Client: The target is the polygalacturonase inhibitor-like protein from Nelumbo nucifera: MLSGKIPKSFGHLNCEELYLSSNKLTGDASILLRENATMTSMILSWNRLDYDLSKIKFAKNLAFLDLSHNRIRRSIPKQITELDNLQLGYNLLCGMIPFGGKVQQLGARSFVHNLCLRGAPLPDCN

The starting antibody Fv, numbered sequentially along each chain, is: VH: QVQLVESGGGLVKPGGSLRLSCAASGFTLSDKEMNWVRQAPGKGLEWVGRIRTLGGIDTTDHAAPVKGRFAISRDDSENTLYLQMNSLKTEDTAVYYCTTTGFVGYFNYYLYFDVWGQGTMVTVSS VL: DIQMTQSPSSLSASVGDRVTITCRAGQSVENDLNWYQQKPGKAPKLLIYAASNLQSGVPSRFSGSGSGTDFTLTISSLQREDFATYYCQQILYLTSFGGGTKVEIK

The two are predicted to dock like this:
Amino acid sequence: MLSGKIPKSFGHLNCEELYLSSNKLTGDASILLRENATMTSMILSWNRLDYDLSKIKFAKNLAFLDLSHNRIRRSIPKQITELDNLQLGYNLLCGMIPFGGKVQQLGARSFVHNLCLRGAPLPDCN
Amino acid sequence: QVQLVESGGGLVKPGGSLRLSCAASGFTLSDKEMNWVRQAPGKGLEWVGRIRTLGGIDTTDHAAPVKGRFAISRDDSENTLYLQMNSLKTEDTAVYYCTTTGFVGYFNYYLYFDVWGQGTMVTVSS
Amino acid sequence: DIQMTQSPSSLSASVGDRVTITCRAGQSVENDLNWYQQKPGKAPKLLIYAASNLQSGVPSRFSGSGSGTDFTLTISSLQREDFATYYCQQILYLTSFGGGTKVEIK
Repeated sequence: MLSGKIPKSFGHLNCEELYLSSNKLTGDASILLRENATMTSMILSWNRLDYDLSKIKFAKNLAFLDLSHNRIRRSIPKQITELDNLQLGYNLLCGMIPFGGKVQQLGARSFVHNLCLRGAPLPDCN
Repeated sequence: QVQLVESGGGLVKPGGSLRLSCAASGFTLSDKEMNWVRQAPGKGLEWVGRIRTLGGIDTTDHAAPVKGRFAISRDDSENTLYLQMNSLKTEDTAVYYCTTTGFVGYFNYYLYFDVWGQGTMVTVSS
Repeated sequence: DIQMTQSPSSLSASVGDRVTITCRAGQSVENDLNWYQQKPGKAPKLLIYAASNLQSGVPSRFSGSGSGTDFTLTISSLQREDFATYYCQQILYLTSFGGGTKVEIK
């Protein structure tokens, strides 16, 4: 069971897919998200990651990102419209879901169980 | 080994109150989303509510029929889950189970109710 | 709260019969629909997850299908150990169960 913060050296990994789910990783995943030019898929679900998603820019080749079941906070940045798939369920997110790209095709599953997310693909309030 | 044991059931009159306990062993309750599920005699399963920790803060959700009357809490030092039931009605008569939310499938992507207790019987009758 | 309507509420069948149980959600639950089997005095056992995926250790005579609002559990050739009550559960939103289907021996 891995714990602690993601090492800065992981930003330089030369692989296409990274699977670090179901660990006790804490802190900020921004190094992986911003600096890795070769990764297309990152599965970081079921950890204790806790940072402000609204300030993150995504690496150009990143297409699939799973951050579900963490402690990710604040709002969802418009840059998620650049991703092919995103899983953000079970976090601490709030605000409008960005419109555009493939976001509205992801299904409600990608956004459910947050603090106060609203907008498609979530159903209207009820 | 992982185990859940409910207690505190009994006979109570309409309008009364009762507190159920669910003692956990083999795992830490605060690491899991915990649920209460009830089953009226000869009837089906009915989800009652859940408790989970979001950003260090306990968050509860309840099914509509019990919202405002039931409250879920946890004592981390005793590793025990509670269900406080107030303003009881005859339709609350059921066996009450506590259960964990677990995961299954490829990369643990899907959720289900994993560990169940044996149940404790609550009878609400004049 | 999402209403899950399960039918039939009970059925009688013989060993070898094909059994079909349906579950309808009041709004789309995508594919986050589980099927459980429960025998008297026992905890429910997961059979199918994500509408159609067979849980490890569950016999291949069980299958699930559907998405969105309409789902089906099928037992292709009923066995003696399959006489039980079956529940669907949506878990996309705050979870809810169907009313159950009791499968009894004829």

Consultant: All structures and binding effects here are model predictions, not experimental findings.

Client: The first trial changes VL Q to K at position 27 and Y to N at position 93. Q27 grazes target P123, while Y93 rests against V112 and P123. Would this variant bind better or worse than the start?

Consultant: Far worse, by prediction, with no reliable binding pose. Losing the ring's hydrophobic contact may be responsible, but this trial cannot separate the changes.

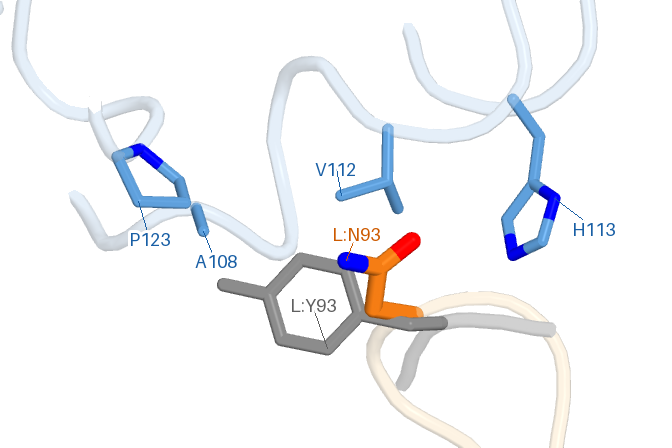
VL Y93N overlaid on the earlier pose near target V112 and P123, with the old side chain gray, the new orange and target residues blue. The close-ups each come from a single predicted structure, whose polar contacts are dashed; a bond that most other predictions lack is treated as absent in the text.

Client: Next is R to I at VH position 52, where arginine leans on target Y90. Is this a stronger binder?

Consultant: Yes, predicted stronger, and it becomes the working design. Isoleucine keeps the Y90 contact, and a compact hydrophobic group may suit that ring better. Elsewhere, VH Y106 gains contacts with target E17, Y19 and I43, while VH Y109 stops packing on R109, so the benefit may be indirect.

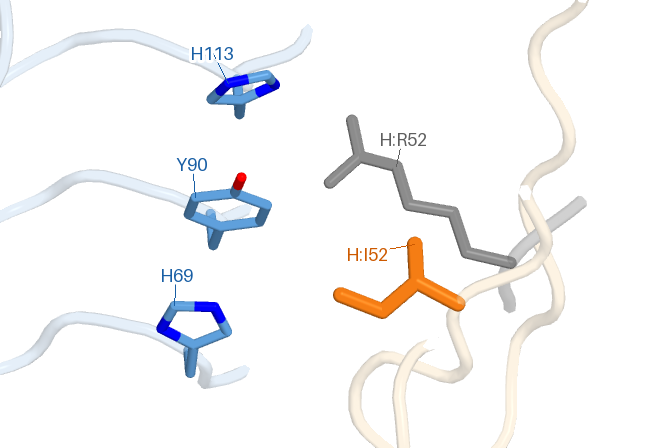
VH R52I near target H69, Y90 and H113.

Client: Take Y to W at VH position 109 with L to F at VL position 92. Y109 sits among target S45, W46, S68 and H69, with a backbone hydrogen bond to R109. L92 touches A108, R109 and V112, its backbone bonding to H113. Does affinity improve over the working design?

Consultant: No, predicted affinity is much poorer, and no dependable pose emerges. Both replacements are bulkier and tryptophan lacks the hydroxyl, so crowding or lost hydrogen bonds are plausible, though neither change is isolated.

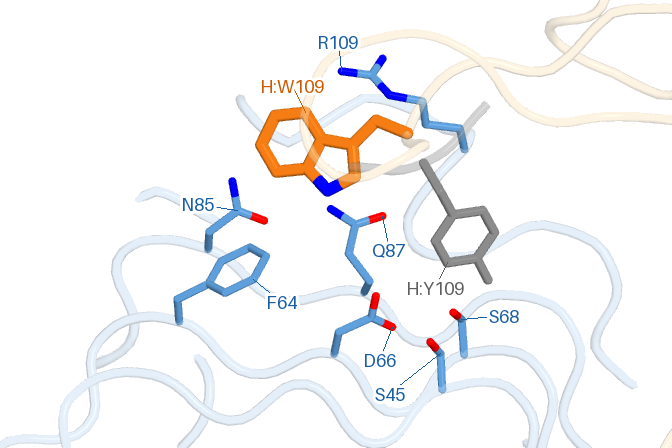
VH Y109W near target S45, S68, Q87 and R109.

Client: Now VH takes G to A at position 102, F to P at position 103 and F to Y at position 107. G102 has no lasting contact, F103 meets target W46, and F107 meets I43 and F64. Any binding penalty?

Consultant: None; the model predicts a bonus, and all three carry forward. A102 stays clear, P103 retains W46, and Y107 lies against Y19 and hydrogen-bonds to E17, taking over from VH Y106. VH N108 gains bonds to S22 and W46. The added hydroxyl and a stiffer loop may both help, but the credit is shared.

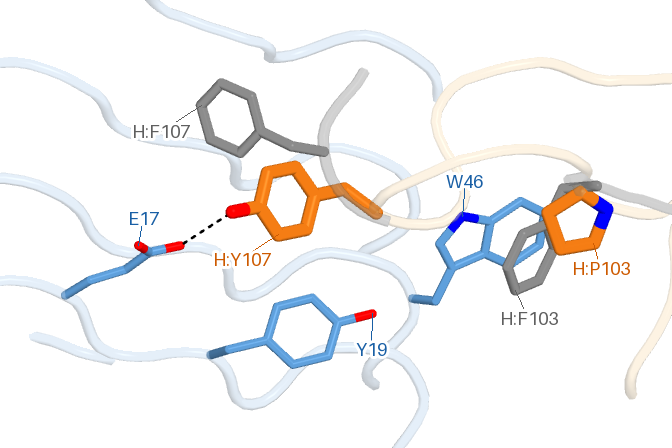
VH F107Y and F103P near target E17, Y19 and W46, with the old binder overlaid on the new pose.

Client: L to F at VL position 94 replaces a leucine that just brushes target H113. Better or worse than the working design?

Consultant: Worse, in the model. Phenylalanine packs against H113, but VH R50 loses its hydrogen bond there and VL L92 leaves A108. The ring seems to displace more useful contacts.

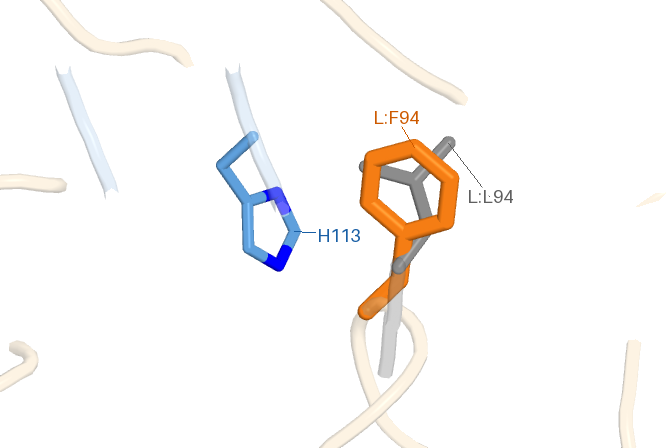
VL L94F beside target H113.

Client: What about L to V at VH position 111? Leucine nestles against target W46, H69 and Y90. Does the variant bind more strongly?

Consultant: No, it is expected to bind about as well, so leucine stays. Valine keeps only W46, suggesting that leucine's hydrophobic contact with the other rings adds little.

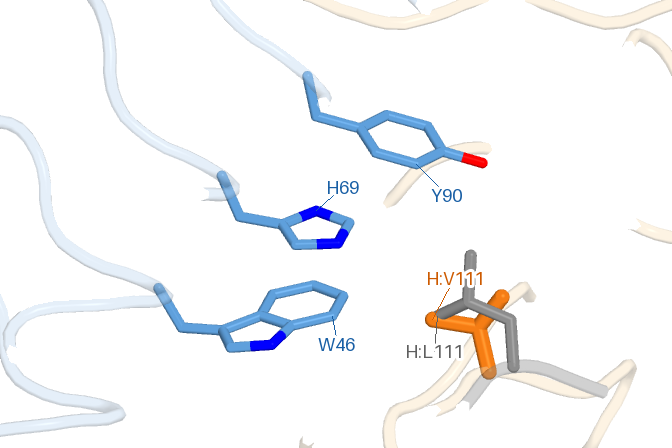
VH L111V near target W46, H69 and Y90.

Client: And does L to E at VH position 111, among those same rings, give better affinity?

Consultant: Yes, better computed affinity, and it joins the working design. Glutamate keeps the packing, hydrogen-bonds to H69 and forms a salt bridge with target R109. Its carbon chain apparently fills the space while its charge reaches partners that leucine and valine cannot engage.

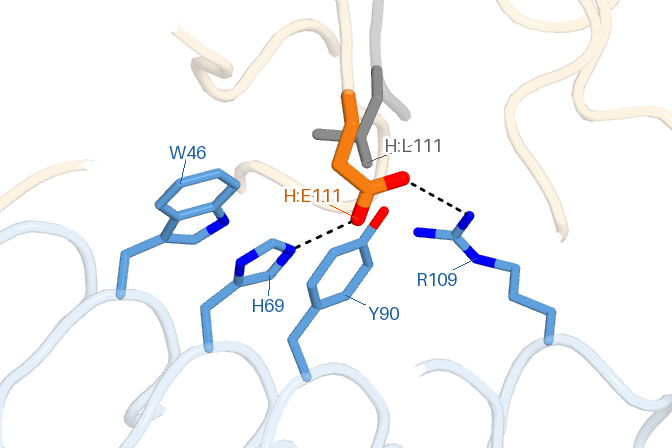
VH L111E with target W46, H69, Y90 and R109.

Client: Next, in VH, come E to D at position 33, I to V at position 52 and E to G at position 111. E33 and I52 now only skim target Y90, while E111 has the contacts just described. Is there a penalty?

Consultant: Yes, a large predicted one. D33 remains marginal, and V52 and G111 make no lasting contact. Removing glutamate's packing and salt bridge is the likeliest cause, though the other changes may contribute.

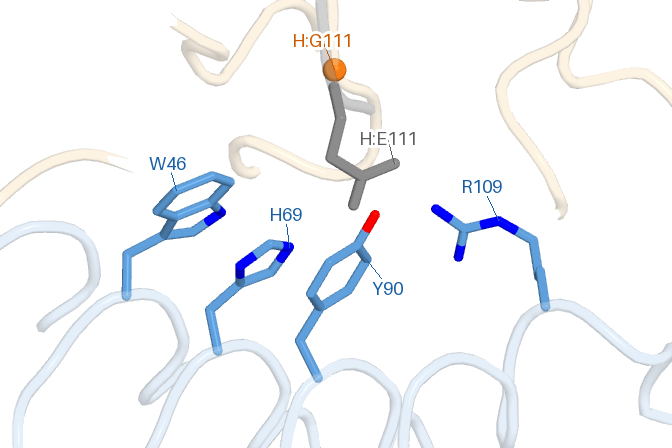
VH E111G near target W46, H69, Y90 and R109.

Client: With Y to F at VL position 93, where tyrosine covers target A108, V112 and P123, would binding be better or worse?

Consultant: Neither; it is predicted about the same, and tyrosine stays. Phenylalanine loses A108 but holds V112 and P123, so the hydroxyl looks dispensable.

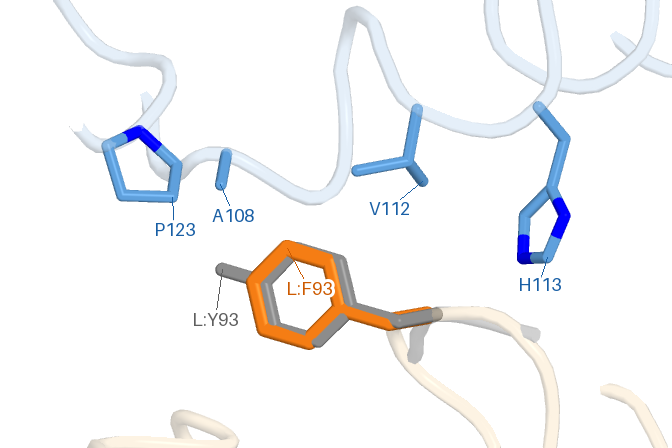
VL Y93F near target A108, V112 and P123.

Client: This trial combines VH T to H at position 101, VH N to D at position 108 and VL L to M at position 94. T101 grazes target W46, and L94 grazes H113. N108 hydrogen-bonds to Y19, S21, S22 and, through its backbone, W46. Is the result a stronger binder?

Consultant: No, a far weaker one in the model. The pose shifts, D108 loses its partners, H101 and M94 make only glancing contact, and VH D31 loses its salt bridge to target R48. Aspartate's side chain cannot donate hydrogen bonds as asparagine's does, which may matter, but it is not tested alone.

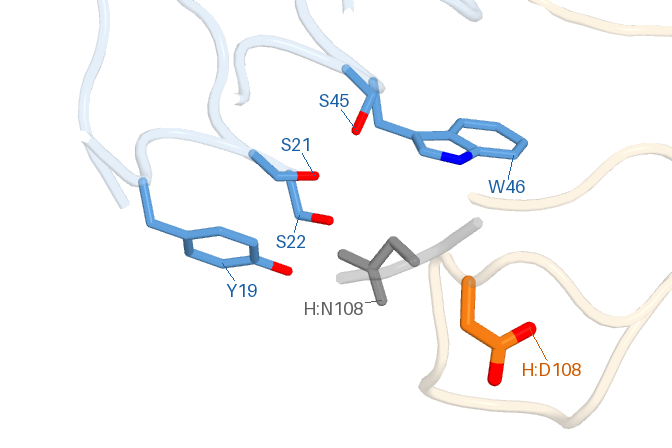
VH N108D near target Y19, S21, S22 and W46.

Client: Does Y to N at VL position 93 alone, replacing the ring on target A108, V112 and P123, improve affinity?

Consultant: No, predicted affinity falls sharply, leaving no credible pose. A small polar side chain seems unable to cover this hydrophobic patch, which could also explain the first trial.

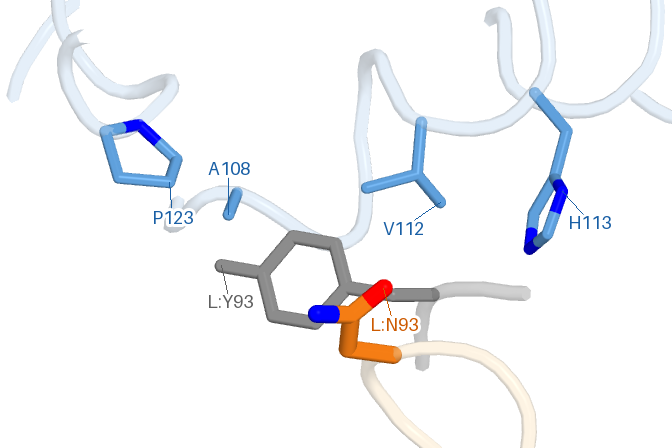
VL Y93N near target A108, V112 and P123.

Client: VH R50 hydrogen-bonds to target H113. Any penalty from R to G at position 50?

Consultant: Yes, a heavy computed penalty. Glycine cannot reach the target, and new contacts from VH D31 and E33 do not compensate. Arginine probably anchors H113 and may also support the neighboring loops.

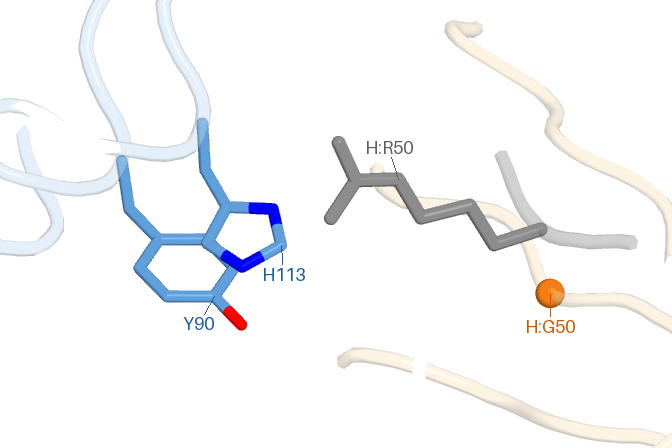
VH R50G near target Y90 and H113.

Client: Consider I to P at VH position 52 with I to L at VL position 91. Both isoleucines lightly touch target Y90, and I91 also H113. Better or worse than the working design?

Consultant: Better, by prediction, and both are kept. P52 has no lasting contact, while L91's backbone hydrogen-bonds to H113. VH D31 adds a salt bridge to target K24, and VH T59 meets L115. Adjusted loop shapes may explain this, with neither change credited alone.

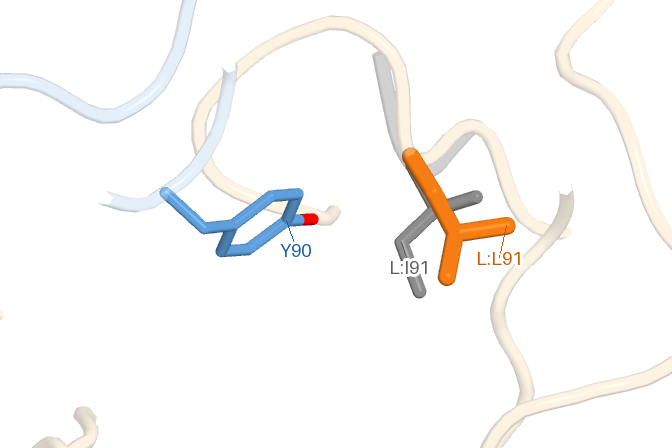
VL I91L near target Y90.

Client: Is the variant with Y to L at VL position 93, where tyrosine rests on target V112 and P123, a stronger binder?

Consultant: No, it is modelled to bind about as well, so tyrosine remains. Leucine keeps V112 but not P123. Hydrophobic bulk appears to matter here more than aromaticity.

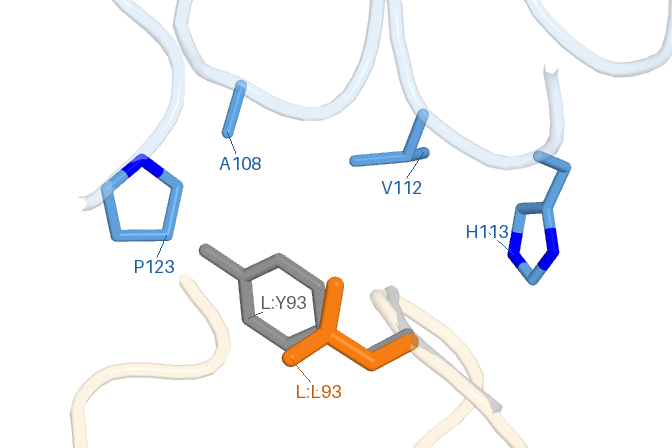
VL Y93L near target V112 and P123.

Client: Which design is best overall?

Consultant: The one carrying VH P52, A102, P103, Y107 and E111 with VL L91, predicted to bind far better than the start: VH: QVQLVESGGGLVKPGGSLRLSCAASGFTLSDKEMNWVRQAPGKGLEWVGRIPTLGGIDTTDHAAPVKGRFAISRDDSENTLYLQMNSLKTEDTAVYYCTTTAPVGYYNYYEYFDVWGQGTMVTVSS VL: DIQMTQSPSSLSASVGDRVTITCRAGQSVENDLNWYQQKPGKAPKLLIYAASNLQSGVPSRFSGSGSGTDFTLTISSLQREDFATYYCQQLLYLTSFGGGTKVEIK

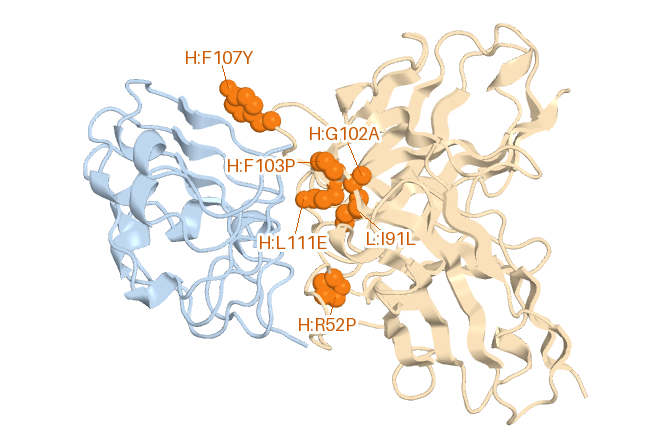
The final complex, with the target pale blue, the binder pale orange and side chains differing from the start as orange spheres.

Client: What does this target want from a binder?

Consultant: The predictions favor glutamate at VH position 111, lying against target W46, H69 and Y90 and pairing with R109. They favor arginine at VH position 50 for H113, and a sizable hydrophobic residue at VL position 93 for V112.

With less direct evidence, they favor VH Y107 and N108 hydrogen-bonding around target E17, Y19, S21 and S22, VH P103 on W46, and VH Y109 at Q87. Acidic VH D31 pairs with K24 and R48, and VL D32 with R109, while the backbones of VL L91 and L92 hold H113.

They argue against VH G50, VL N93 and VL F94. VH G111, D108 and W109 and VL F92 also look risky, though each appears only alongside other changes.